# Reshaping a minibinder against a YdcF family protein

The target was a YdcF family protein from Actinomycetes, possibly a single domain of it. Its binding site combined a largely hydrophobic helix near the C-terminus, several loops and a neighboring polar patch.

Target sequence: MGREVVVVLGFGNAGPRANRINRYRVRAALRSMDPRAASTALVLCGGSVMGDEPEARILARFARDELGYAGPVVLEEASTSTRENVANAIPLVEDADTIRIVSDPVHAEEARGYLRAARPDLADRLARADDYRFGEMTWMKPLAIVVALLRRARSA

The starting minibinder, 84 residues long: SFLEELIERAKKVEDLDEKQLLYFAIIGELRKILNLDRDEFKKIFLEERAKDDDDEDLDEEEIDDMFNDFYDTQVFVYEKYKNQ

Predicted structure:
Amino acid sequence: MGREVVVVLGFGNAGPRANRINRYRVRAALRSMDPRAASTALVLCGGSVMGDEPEARILARFARDELGYAGPVVLEEASTSTRENVANAIPLVEDADTIRIVSDPVHAEEARGYLRAARPDLADRLARADDYRFGEMTWMKPLAIVVALLRRARSA
Amino acid sequence: SFLEELIERAKKVEDLDEKQLLYFAIIGELRKILNLDRDEFKKIFLEERAKDDDDEDLDEEEIDDMFNDFYDTQVFVYEKYKNQ
């Protein structure tokens, strides 16, 4: 029953409204929170990669305004890559008893790998998030569309 | 060409989120090369999604929302990469 931190990795967003990937990641973060924890904080990571405002702010607005989240929020607004998300999150999570990293399932495991490499002493505190539900990730398959369009360009 | 540059960058990048953004930029360039408007692109998008069994539980509103988010992301990302 310790301190829990749930970290959300932002995705590039046209803003001001959270896109479907970022909406998924925030929803996964909120459902991942353990009600038995003594406290839970939400750490939102992401700078201004694709828009005028940091992804972290877009995530926060969605969590608070659309999902009604009222708990503690910490914004990490400078990172522009997964490695930077993790590096910048470390000082925000290193005192927690449980650290959950939330993204897409494969991407979250990549990020957990970065954290284990950078801080092996924190590895035992890493816990999986509730970040997989069947069908949730099917809509963001840009590679399939790249292939379809390349095929059409070659036929022309 | 710009298309070839984007493809080579996407092959080299290890960051999965950055790789997805590059794929969206490539889609934008290909849409311009193929001279596809929104409706023409939507037909292709839906045709490709129909091949994917994972989408069978989505209703019409969810599919439209999915397309709208996809299209808006592609336009925005392409413009950012093109204007660098």

The structures and the effects of every substitution were computed predictions, not measurements. Each design was built from, and compared with, the best so far: the baseline.

## The hydrophobic helix and the arginines nearby

The first design, I26R, replaced a binder isoleucine that rested on target V146. The predicted verdict was an impaired binder. No reliable pose emerged, perhaps because a long, charged side chain suited this nonpolar surface poorly.

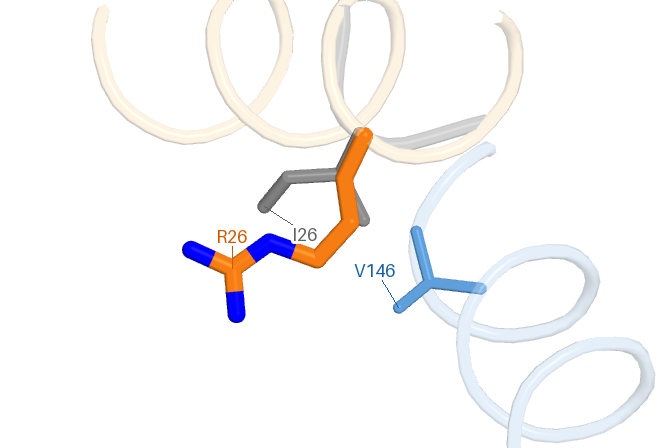
I26R overlaid on the baseline pose near target V146, with the old side chain gray, the new one orange and the target blue. Throughout, dashed lines are the polar contacts of just the one model drawn; a bond that most other predictions lack is treated as absent in the text.

D69E/F76R changed binder helix 4, where D69 hydrogen-bonded to the backbone of target R20 and F76 touched target A14. Predicted binding stayed about the same. E69 and R76 formed salt bridges with target R25 and E110, respectively, but binder D65 lost its bridge to target R20, so gains and losses may have canceled.

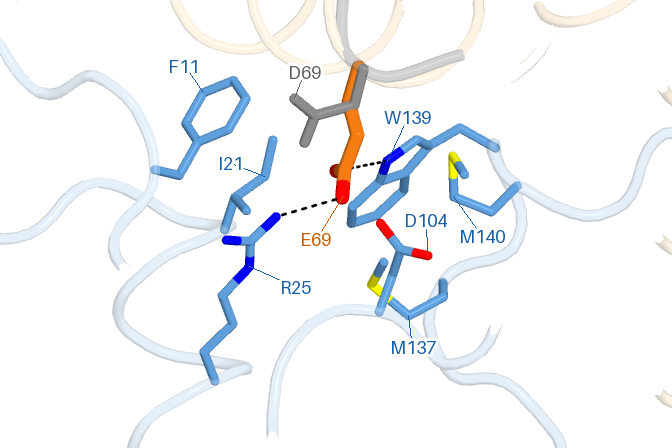
D69E near target F11, R25 and D104, with the old binder overlaid on the new pose.

D69L removed the same hydrogen-bonding aspartate on its own. This design matched the baseline in the predictions. The binder shifted, setting L69 against target I21, W139 and M140 while binder D15 let go of target T82. New hydrophobic packing plausibly offset the lost hydrogen bonds.

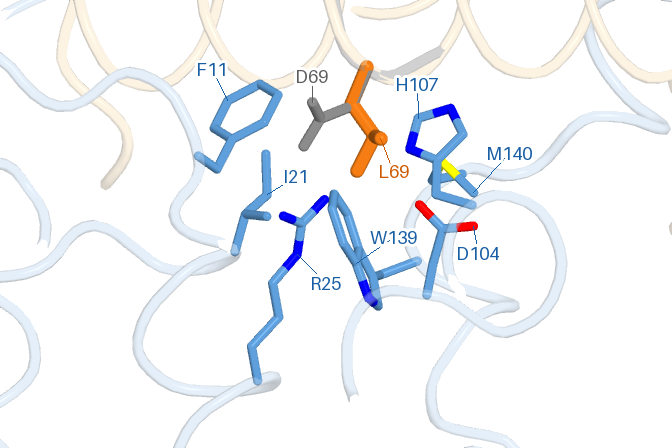
D69L near target I21, W139 and M140, with the old binder overlaid on the new pose.

D65L replaced the binder aspartate that paired with target R20 and R23. Modelled binding was essentially no different. L65 found no lasting partner, suggesting that those salt bridges added little, as is common for ion pairs exposed to water. The starting sequence remained the baseline.

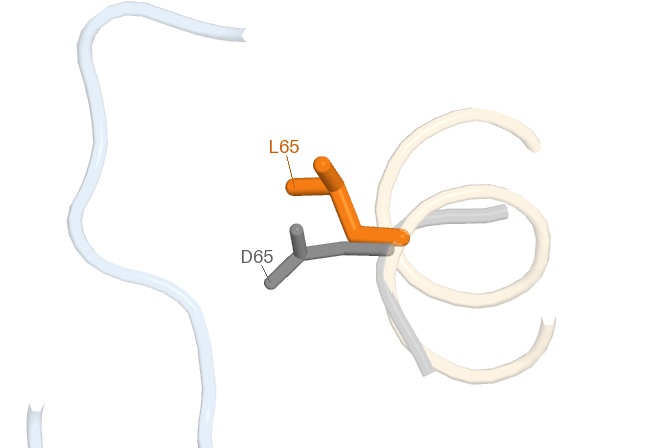
D65L, with the old binder overlaid on the new pose.

## Along binder helix 2 and its neighbors

In L21K/L34E/R49W, the outgoing L21 had packed against target F11 and M50, and L34 against target L149, R152 and A153. Binder R49 had hydrogen-bonded to the target backbone at T138 and W139. The design was predicted to underperform the baseline. K21 only grazed the target, E34 kept just A153, and W49 met target K141. Charging two hydrophobic positions was a likely cost, though no substitution was isolated.

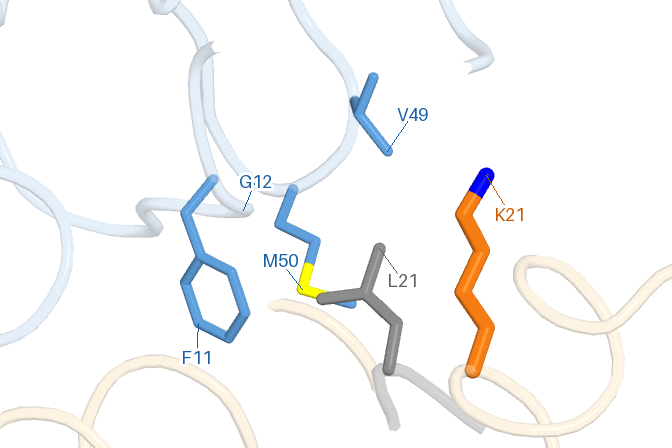
L21K near target F11, V49 and M50.

Y23Q/R31V/R49Y replaced a tyrosine lying on target P142, L143 and V146, an arginine with no steady partner, and the backbone-binding R49. The computed effect was strongly favorable, and this became the baseline. Q23 retained target P142 and L143, V31 brushed target L149, and Y49 made no lasting contact. These contacts did not explain so large a gain.

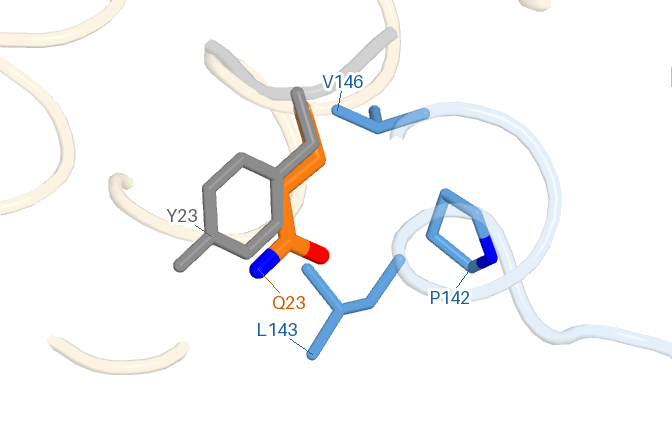
Y23Q beside target P142, L143 and V146.

L30M/F76Y altered a leucine on target L149 and L150 and a phenylalanine on target A14, M50 and G51. The predicted verdict was a badly impaired binder. M30 kept the same partners and Y76 added a hydrogen bond to the backbone of target M50, while binder E47 lost its salt bridge to target R152. Such modest changes left the size of the drop unexplained.

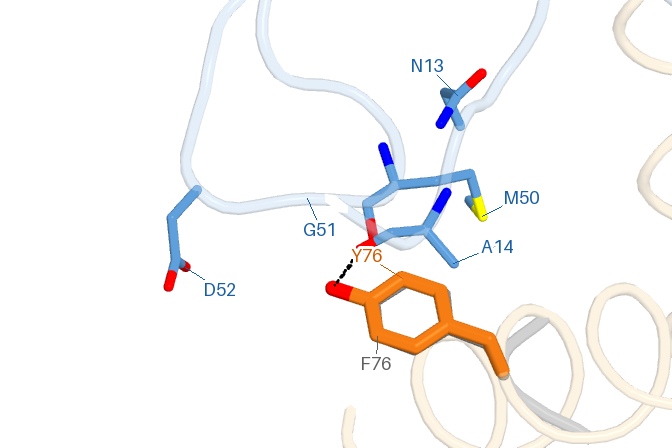
F76Y beside target A14, M50 and G51.

L3Y/D15S/L30A changed binder L3, which had no steady contact, D15, which hydrogen-bonded to target T82, and L30 again. Binding was predicted to weaken sharply. The binder could not be placed with confidence. Shortening both a polar anchor and a packing leucine may have been responsible.

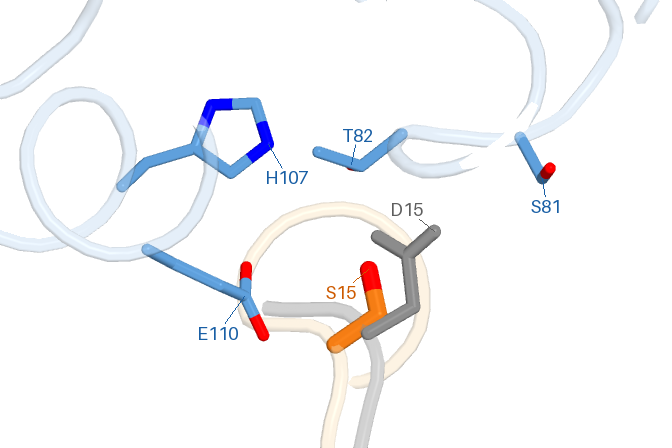
D15S overlaid on the baseline pose near target T82, H107 and E110.

Q23M changed only the glutamine resting on target P142 and L143. The baseline remained by far the better predicted binder. M23 kept both partners and also reached target V146, so extra contact was no guarantee of improvement. The position may have favored a polar amide, although the contacts did not show why.

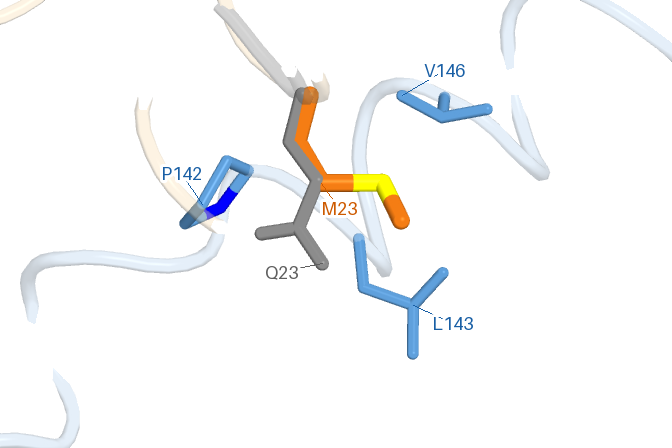
Q23M beside target P142, L143 and V146.

L21M/E56D replaced the leucine on target F11 and M50 and a loop glutamate that skimmed target G135, E136 and T138. Modelled binding was much weaker. M21 only grazed target V106, D56 had no steady partner, and binder D17 also lost its contact with target F11. Leucine's branched shape may have mattered, though E56D could have contributed.

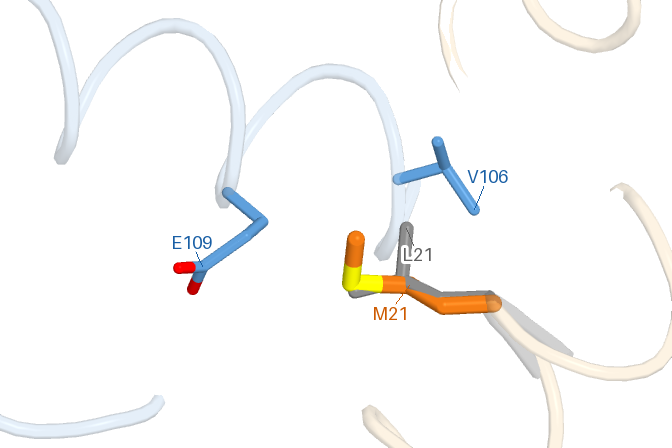
L21M near target V106 and E109, with the old binder overlaid on the new pose.

## The polar patch and the binder's acidic loop

L16S replaced a binder leucine lying against target V106, H107 and E110. The design was predicted to outbind the baseline and was carried forward. S16 hydrogen-bonded to target E110 through both its backbone and its side chain. Near the start of a helix, a serine hydroxyl and a free backbone amide can cradle a carboxylate, which probably suited E110 better than leucine did.

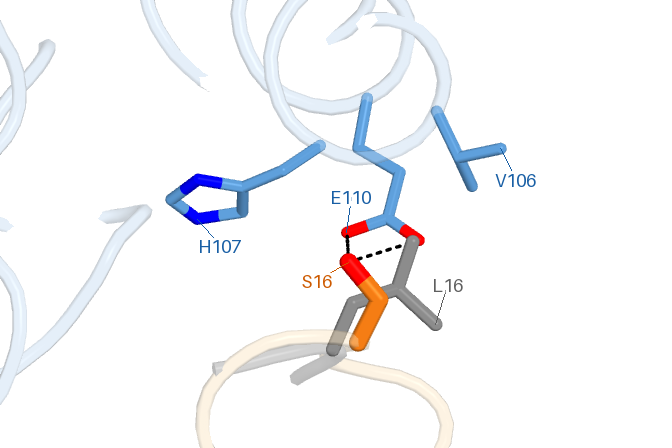
L16S beside target V106, H107 and E110.

D55Q/D69K changed a loop aspartate with no steady contact and the helix 4 aspartate on target N19 and R20. The computed effect was strongly unfavorable. Q55 hydrogen-bonded to target R20 and K69 paired with target D104, but the binder shifted, losing hydrogen bonds from D15 to target T82 and from the S16 backbone to target E110. Since glutamate and leucine had been tolerated at 69, the positive charge may have drawn the binder out of place, though it was not tested alone.

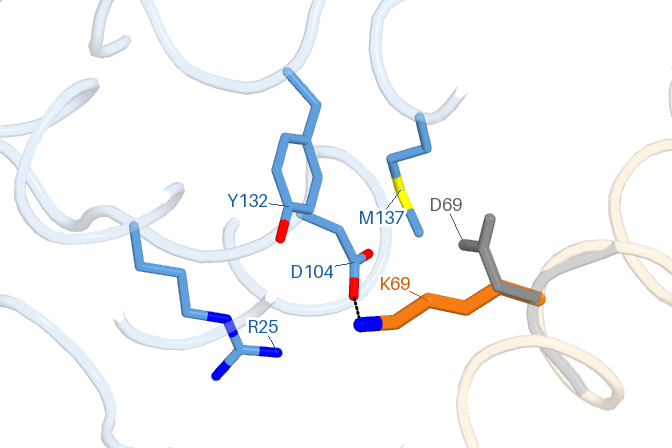
D69K near target R25, D104 and M137, with the old binder overlaid on the new pose.

D54E lengthened a binder loop residue that touched target F134. The predicted verdict was a roughly equivalent binder, and the substitution was not kept. E54 only brushed target G135, suggesting that the original contact mattered little.

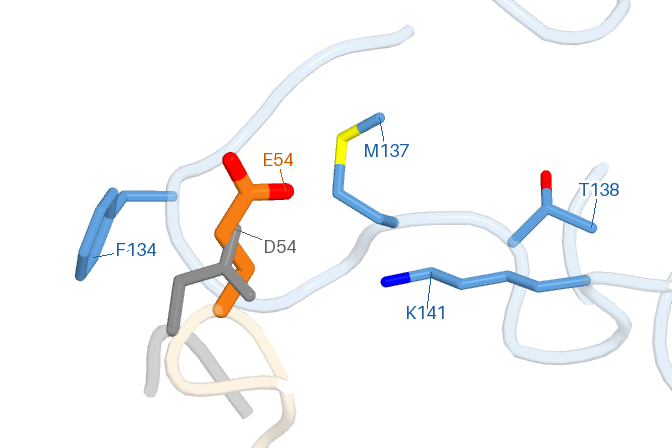
D54E near target F134, T138 and K141.

L58P, in the same loop, replaced a leucine in glancing contact with target R20. Predicted binding stayed about the same, leaving the baseline unchanged. P58 had no steady partner, and this peripheral loop apparently accommodated proline's restricted backbone.

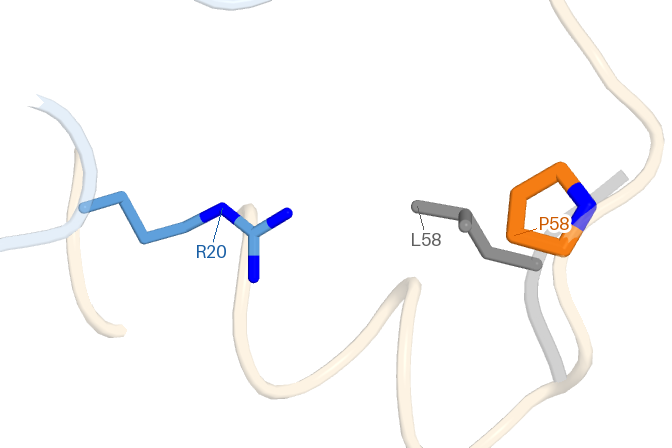
L58P near target R20.

## From one end of helix 2 to the other

D17N/I26A changed the isoleucine on target V146 and an aspartate that touched target F11 and H107, paired with R25 and sat near the like-charged D104. It outperformed the baseline in the predictions and took its place. N17 hydrogen-bonded to target R25 and the G10 backbone, plausibly keeping polar contact while relieving repulsion. A26 barely reached target V146, but binder L30 now packed there, and binder I7 met target L150. Neither substitution could be credited alone.

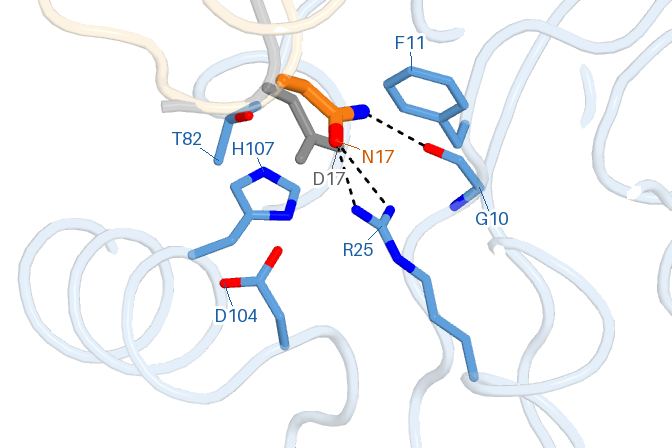
D17N among target G10, F11, R25, D104 and H107.

Q23I/L34V/I44E replaced the glutamine on target P142 and L143, the leucine on target L149, R152 and A153, and an isoleucine on target L149 and R152. The design was predicted to underperform the baseline. I23 kept the same partners and E44 formed a salt bridge with target R152, but neither V34 nor E44 packed against target L149. That loss, the missing amide at 23, or both may have hurt.

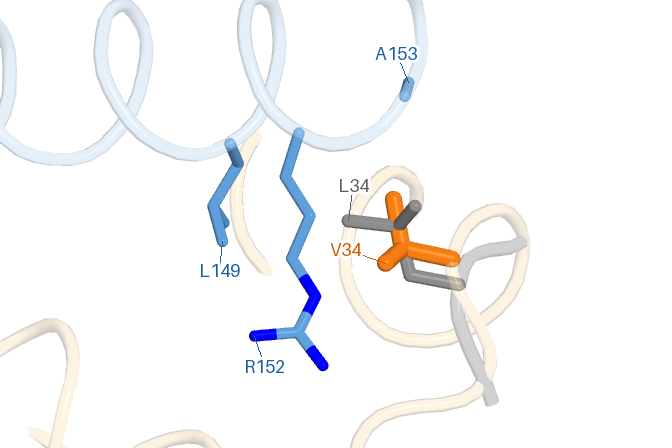
L34V beside target L149, R152 and A153.

## The interface as a whole

The best design carried L16S/D17N/Y23Q/I26A/R31V/R49Y. It was predicted to bind far better than the start, with a confidently modelled interface.

Final sequence: SFLEELIERAKKVEDSNEKQLLQFAAIGELVKILNLDRDEFKKIFLEEYAKDDDDEDLDEEEIDDMFNDFYDTQVFVYEKYKNQ

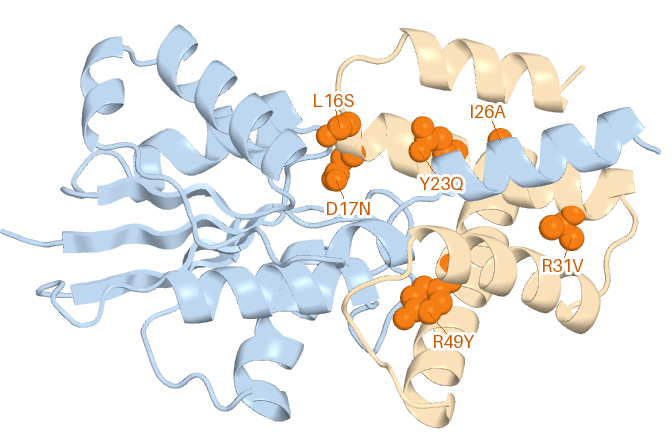
The final complex, with the target pale blue, the binder pale orange and the side chains that differ from the start as orange spheres.

The predictions favored a hydrophobic binder face along target P142 to A153, built from I27, L30, L34, F41, I44, F45 and F70, with binder L21 and F24 covering target F11 and F76 lying on target A14 and M50. Several of these were never varied. Every design that replaced leucine at 21, 30 or 34 fared worse, though always alongside other substitutions.

At the polar patch, the predictions favored neutral hydrogen-bonding side chains: serine at 16 for target E110 and, tested together with alanine at 26, asparagine at 17 for target R25 and G10. Next to them, binder D15 held target T82. Glutamine was the preferred residue at 23, despite its nonpolar neighbors. Binder positions 54, 58 and 65 tolerated the changes tried. The predictions argued against arginine at 26, methionine at 23 and, less certainly, lysine at 69, and a new salt bridge did not by itself signal a better design.